# Side-chain edits in a minibinder against a bacterial glutamine cyclotransferase

The surface covered by the binder consisted mostly of β-strands and loops, drawn from both ends of the target chain. The target was glutamine cyclotransferase from Chryseobacterium taichungense, possibly a single domain of it. All structures and outcomes described here came from a structure prediction model, and binding was never measured.

Target sequence: MGEGWGLTYDGKNLIASDGTKNIYFLEVSDPSKMVRYISVAGNTEAYDQLNELEYHNGFIYANVWQKPIILKINPKNGEVVGKFDFTEIAKLNTKDPTNDVLNGIAFKGDHMLVTGKLWPKIYEVSIQ

Starting binder sequence: NTIKLRIKEVSGDPNSPLSILFRNVLLKREQRRDAFDRFQRGEATLEQFQEAIEAVMIAKAALQKYLAQ

A model of the two together, with the target as the first chain:
């Protein structure tokens, strides 16, 4: 396991990203000890630079560094089962695309809350 | 598979409780990332890294408590 970028918890293991396509499962009592890892695979695109992670209701949600997307990932096999595209709200909030990127995920029940670094606004997101 | 989304602005005030709590979660996550990197380099103890993990959990719990109201 490489550099630590994101970290979340599924109730049993720590779940970590390192800016690659891989997501690592670590022991809580000894985070130097990797239990397993998965490699995240999209349809037609390779996804590396996985950054912020949240675990919610059986799935991992991941930002991709400097892109206005969040991936929904099956933690059993690394399959990307959904992609949330925030291009429109990123354009409304981003003054400097190098610094002011999508960089925050939280959940309010089944709705996602999202914001970006230095964004003036926070958004609530649900599936149509 | 791009998911069709409904998106609603819920805060435009950086001083709102939601903004403060969410930004604190983000701050603690940055601090945890730094602590993990230092731990992997042998520049921080396991205990120091675990404290940073706990700080994120506390920040997230405070946000969730606010959202549950």
């Amino acid at each position: 396991m490489g550099e630590g970028w994101g970290l979340t918890y599924d109730g049993k293991n720590l779940i970590a990203s390192d800016g690659t396509k891989n997501i690592y499962f670590l022991e809580v009592s000894d985070p130097s000890k990797m239990v397993r890892y998965i490699s995240v695979a999209g349809n037609t695109e390779a996804y590396d630079q996985l950054n912020e992670l949240e675990y919610h209701n059986g799935f991992i949600y991941a930002n991709v560094w400097q892109k206005p997307i969040i991936l929904k990932i099956n933690p059993k096999n690394g399959e990307v089962v959904g992609k949330f595209d925030f291009t429109e709200i990123a354009k409304l909030n981003t003054k400097d695309p190098t610094n002011d990127v999508l960089n925050g995920i939280a959940f309010k029940g089944d709705h996602m809350l999202v914001t970006g670094k230095l964004w003036p606004k926070i958004y609530e997101v649900s599936i149509q | 598979n791009t998911i069709k989304l409904r998106i609603k602005e819920v805060s435009g005030d950086p001083n709102s409780p939601l903004s403060i709590l969410f930004r604190n979660v983000l701050l603690k996550r940055e601090q945890r990332r730094d602590a993990f990197d230092r731990f992997q380099r042998g520049e921080a103890t396991l205990e120091q890294f675990q404290e940073a993990i706990e700080a994120v959990m506390i920040a997230k719990a405070a946000l969730q408590k606010y959202l549950a109201q």

The 69-residue binder paired its N-terminal strand with the target strand running from Ile122 to Ser126. Its first helix lay across target residues Gly104 to Ala106 and reached the target's N-terminus, while its second helix met target residues including Pro31, Glu54 and Lys108. Each candidate was made from, and compared with, the baseline, meaning the best design at that point.

1. R29M+F39Y altered the first helix, where Arg29 formed salt bridges with target Glu52 and Glu54 and Phe39 grazed target Ser32. Predicted affinity was about the same, and the baseline stood. Met29 only brushed the glutamates and their neighbours, while Tyr39 rested against target Pro31. Either the salt bridges contributed little or the tyrosine offset their loss.

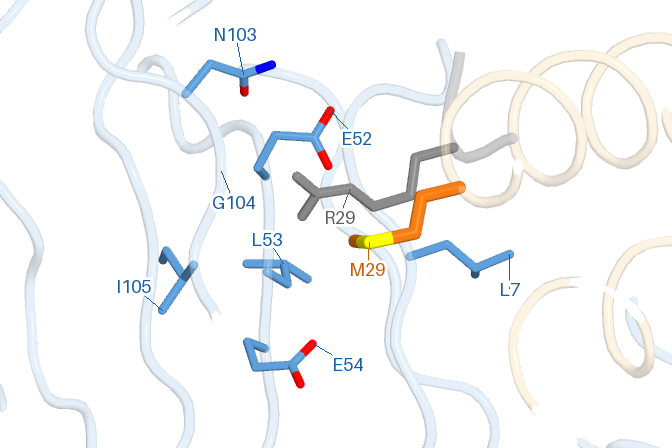
R29M, with the old side chain in gray, the new one in orange and target residues, including Leu7, Glu52, Leu53 and Glu54, in blue. Each close-up shows one of several predicted models, with close polar atoms joined by dashes; a bond that most other predictions lack is treated as absent in the text.

2. In R6K+L26I, the edits fell on strand residue Arg6, backbone-paired with target Ser126, and on the binder's helical Leu26, which lay against target Gly104. The predicted effect was neutral, and neither edit was kept. Both interactions survived, and Lys6 also touched target Gln128, as seems reasonable for replacements that preserve charge and hydrophobicity.

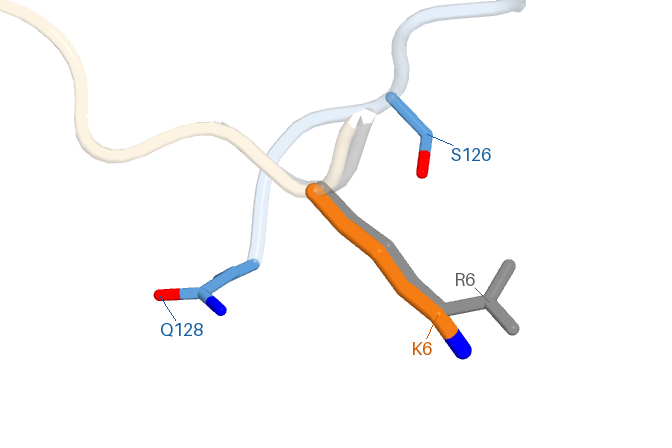
R6K beside target Ser126 and Gln128.

3. E43K reversed the charge of a binder loop residue that had no lasting contact with the target. Computed binding stayed level, leaving the baseline in place. Lys43 was equally detached, so its charge was probably too remote to matter.

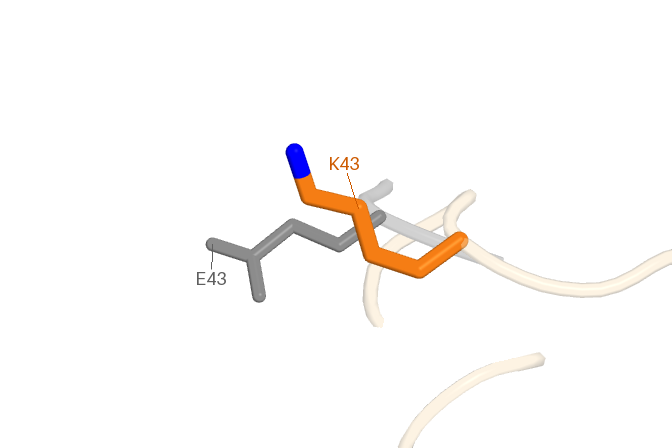
E43K, with no target residue near enough to be drawn.

4. K8Y put an aromatic ring on the binder strand, where Lys8 shared a backbone hydrogen bond with target Glu124. By the model, this candidate was no more or less likely to bind, and it was set aside. Tyr8 kept the pairing while its side chain lay against Glu124 and hydrogen-bonded to it. These additions may only have made up for removing a positive charge near an acid.

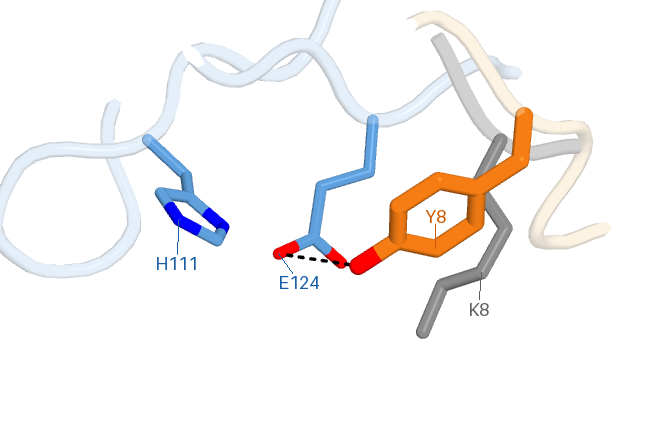
K8Y with target His111 and Glu124.

5. R6S+F22Y shortened Arg6, the backbone partner of target Ser126, and added a hydroxyl to Phe22, which projected from the first helix among target Gly104 to Ala106, Leu113 to Thr115 and Ile122. The pair was predicted to be harmless, but was not adopted. Ser6 stayed paired, and Tyr22 occupied the same site with hydrogen bonds to the surrounding target backbone. Binder Leu5 gained a backbone hydrogen bond to target Gln128, and binder Phe36 lost target Met1. The hydroxyl's bonds perhaps just repaid the cost of burying it.

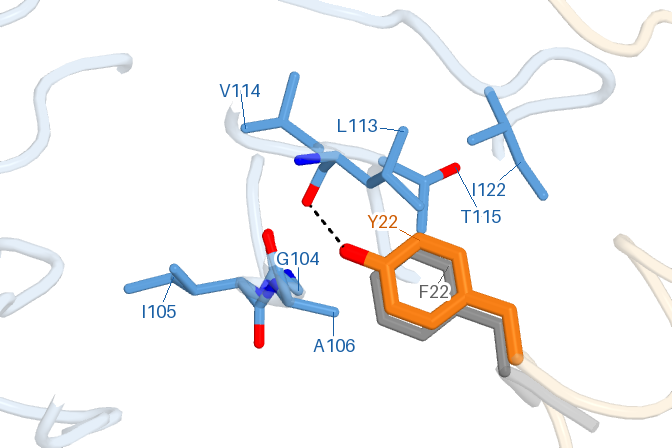
F22Y among target Gly104, Ala106, Leu113, Thr115 and Ile122.

6. K8T placed a β-branched residue at the strand position paired with target Glu124. Predicted affinity hardly moved, so lysine remained. Thr8 made the same backbone hydrogen bond as lysine and tyrosine, suggesting that the main chain did the work here.

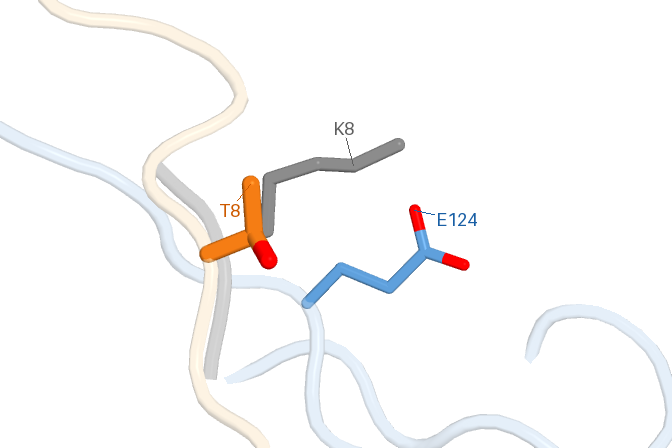
K8T opposite target Glu124.

7. R23S+R33Q removed two arginines from the first helix. Arg23 had hydrogen-bonded to target Thr115 and the backbone of Gly116 and Trp119, and Arg33 had leaned on target Gly4 and Trp5. Computed binding went neither up nor down, and the baseline was retained. Ser23 lost steady contact, whereas Gln33 touched Trp5 and bonded to the backbone of target Gly4 and Gly6. Binder Arg29 also lost its salt bridge to target Glu54. Gains and losses may have cancelled, though the edits were not separated.

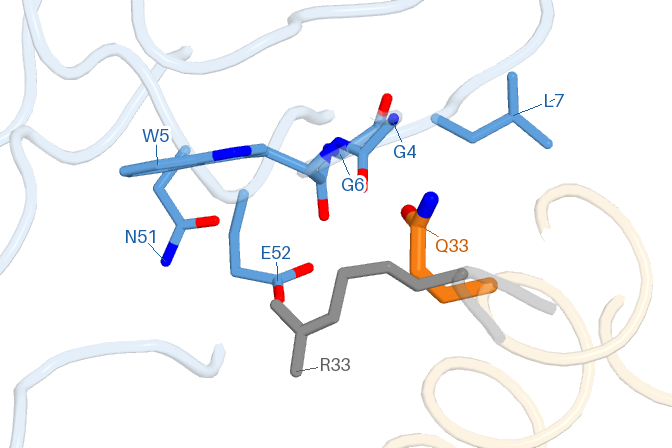
R33Q near target Gly4, Trp5 and Gly6.

8. R32V replaced a first-helix arginine that lay against target Leu7 and hydrogen-bonded to its backbone. The edit had no clear predicted effect and was dropped. Val32 kept only the nonpolar contact. Binder Met57 gained target Tyr9, while binder Phe36 and Phe49 lost target Met1 and Leu7, respectively. The arginine's hydrogen bond appeared dispensable.

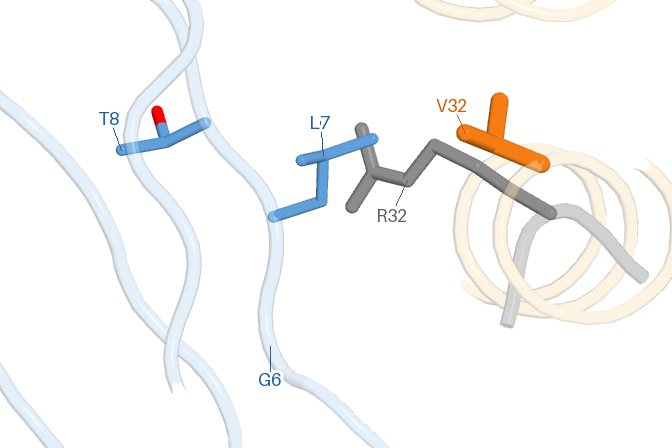
R32V alongside target Gly6, Leu7 and Thr8.

9. L5R introduced a charge where strand residue Leu5 met the hydrophobic target residues Phe84, Phe86 and Val125. Predicted affinity was similar, and leucine stayed. Arg5 still touched Phe84 and Val125 and bonded to the backbone of target Ser126, but binder Lys4 and Arg6 lost their backbone pairing. Farther off, binder Arg29 settled against target Glu54. Arginine's aliphatic stem may have partly stood in for leucine, although the contacts do not explain why the lost pairing was tolerated.

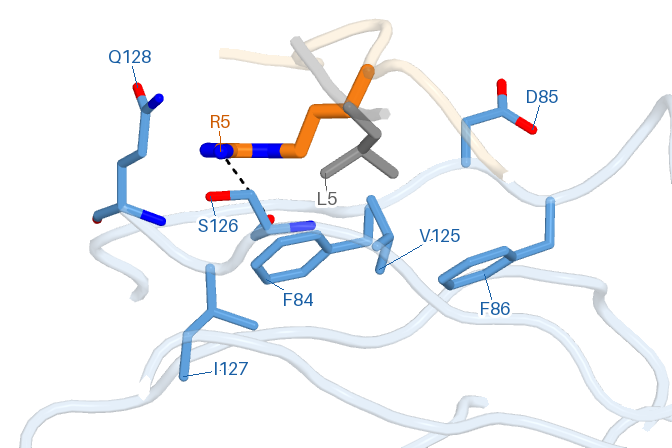
L5R with target Phe84, Phe86, Val125 and Ser126.

10. L46I changed the branching of a second-helix residue that rested on target Pro31. The model left this candidate about as likely to bind as the baseline, which was kept. Ile46 covered the same proline, so either aliphatic shape seemed adequate.

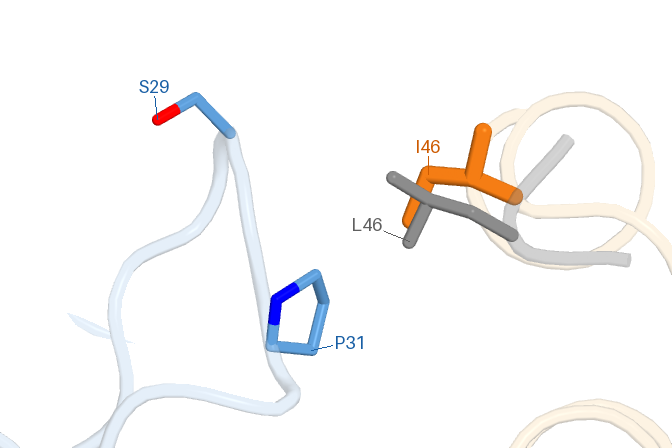
L46I near target Ser29 and Pro31.

11. I3Q+G12V edited the loops flanking the binder strand. Ile3 touched target Gly82, Phe84 and Ile127 and was backbone-paired with Lys83, while Gly12 skimmed target Pro120 and Lys121. Computed binding was essentially unchanged, and neither edit went forward. Gln3 stayed paired but traded contact with Ile127 for Lys83, Val12 lay against Lys121, and binder Arg29 lost its bridge to target Glu54. The preserved pairing may have kept the binder's N-terminus in place.

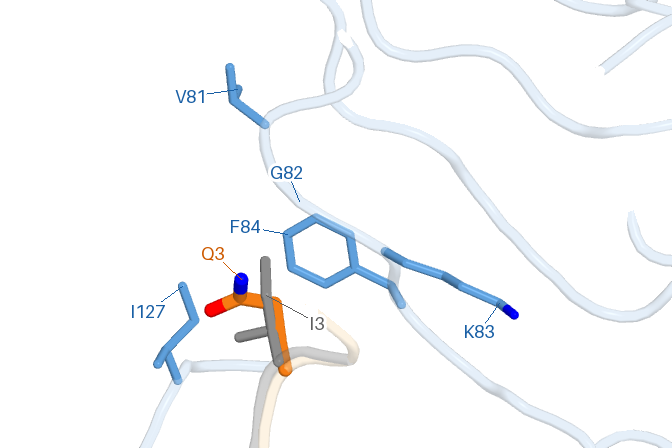
I3Q among target Gly82, Lys83, Phe84 and Ile127.

12. R6A+V10I involved two strand residues: Arg6, paired with target Ser126, and Val10, paired with target Ile122 and lying along Ile122 to Glu124. Their combined predicted effect was negligible, so the baseline held. Both stayed paired, with Ala6 also touching target Gln128 and Ile10 reaching target Leu113. Since lysine, serine and alanine all preserved the pairing at position 6, its side chain probably mattered little.

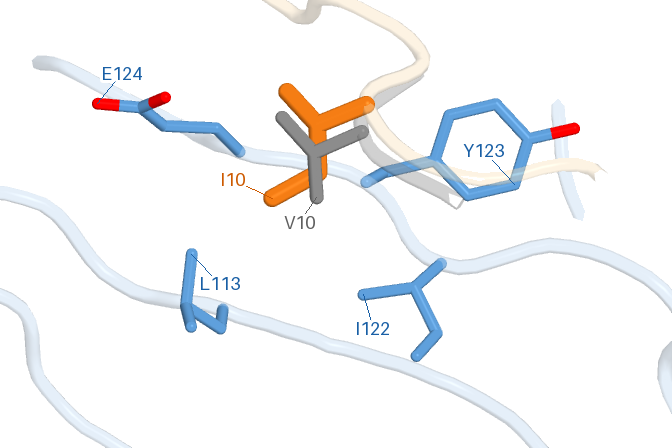
V10I with target Leu113, Ile122, Tyr123 and Glu124.

13. Q40S shortened a residue late in the first helix that made glancing contact with target Met1 and Gly2. Predicted affinity remained comparable, and the edit was not retained. Ser40 had no persistent partner, and the glutamine had presumably offered little to lose.

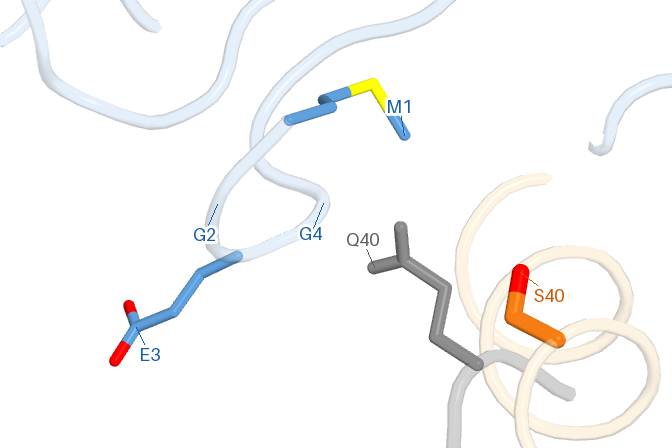
Q40S and target residues Met1 to Gly4.

14. R33L exchanged the first-helix arginine lying against target Gly4 and Trp5 for a nonpolar residue. Computed binding went up, and this candidate became the baseline. Leu33 covered Gly4 and Trp5 and extended to target Gly6. Glycines leave the backbone open to close approach, and leucine probably fitted there without the cost of burying a charge. The earlier glutamine was also uncharged, but it was polar and came together with R23S.

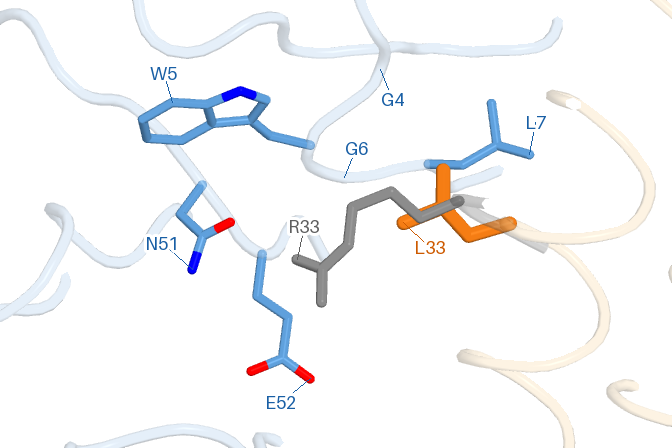
R33L beside target Gly4, Trp5 and Gly6.

15. L5I+L26D altered strand residue Leu5, in contact with target Phe84, Phe86 and Val125, and the binder's Leu26, which sat over target Gly104. Together they were predicted to be neither helpful nor harmful, so the baseline still carried only R33L. Ile5 kept the same partners, although binder Ile7 lost Val125. Asp26 merely grazed target Asn103, Gly104 and Thr115, which suggests that close contact from position 26 was not essential.

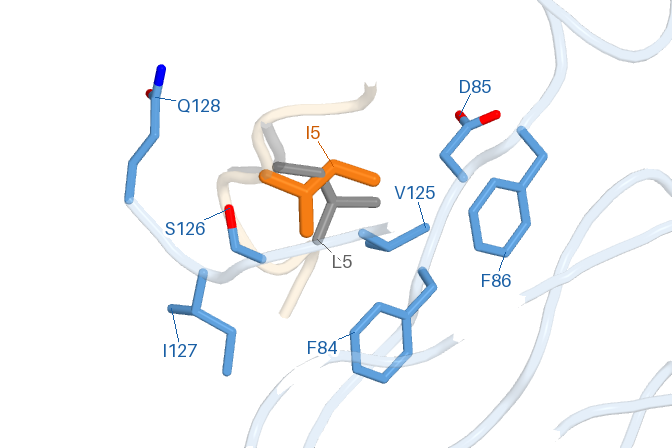
L5I with target Phe84, Phe86 and Val125.

16. Q40L made position 40 of the first helix hydrophobic, replacing a glutamine that only brushed target Met1 in this baseline. Predicted affinity was higher, and the edit joined R33L. Leu40 rested against target Ser32, and binder Asp37 regained a hydrogen bond to the backbone of target Gly4 seen in the starting design. Leucine plausibly supplied nonpolar contact that neither polar glutamine nor short serine could provide.

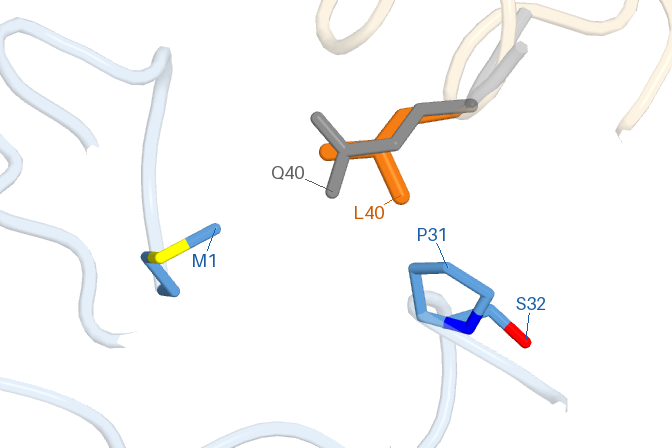
Q40L near target Met1, Pro31 and Ser32.

17. D37N+Q50Y edited both helices. Asp37, in the first, bonded to the backbone of target Gly4 but lay near the like charge of target Glu3, while Gln50, in the second, had no stable partner. The candidate was more likely to bind, by the model, and both edits were kept. Asn37 preserved the hydrogen bond and lay against Glu3 and Gly4. Tyr50 reached target Val28 and bonded to its backbone, and binder Phe36 gained target Ala16 and Pro31. Relief of repulsion and the new aromatic contact are both plausible causes, but neither edit was tested alone.

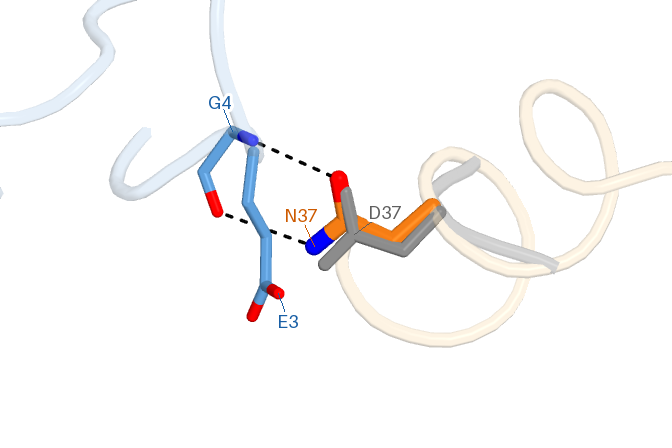
D37N beside target Glu3 and Gly4.

The best design overall was candidate 17, carrying R33L+D37N+Q40L+Q50Y. Its predicted affinity was far higher than that of the starting design, and its interface was modelled with confidence.

Final binder sequence: NTIKLRIKEVSGDPNSPLSILFRNVLLKREQRLDAFNRFLRGEATLEQFYEAIEAVMIAKAALQKYLAQ

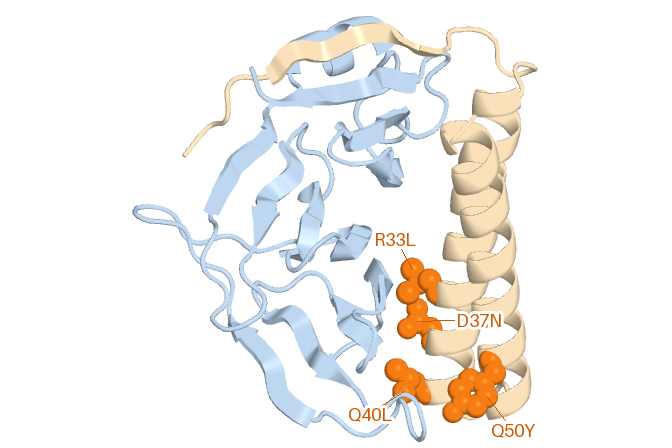
The final complex, with the target in pale blue, the binder in pale orange and the side chains of R33L+D37N+Q40L+Q50Y as orange spheres.

The predictions favored a binder that combined strand pairing with uncharged contacts near the target's N-terminus. Along the binder strand, positions 6 and 8 paired through the backbone and accepted varied side chains, while Leu5, Ile7 and Val10 covered a largely hydrophobic surface. Position 22 filled the site between target Ala106 and Leu113 as either phenylalanine or tyrosine. Binder Phe36 and Phe49 covered target Leu7 and Pro31, although neither was varied.

The clearest predicted preferences were for leucine at binder position 33, over target Gly4 to Gly6, and leucine at 40, against target Ser32. Neutral asparagine at 37 and aromatic tyrosine at 50 were favored as a pair. The same comparisons argued against arginine at 33, glutamine or serine at 40 and, less certainly, an acid beside target Glu3. Additional hydrogen bonds at positions 8 and 22 brought no evident predicted gain, so the model favored refining the helical face that meets the target's N-terminal segment and its Val28 to Ser32 loop.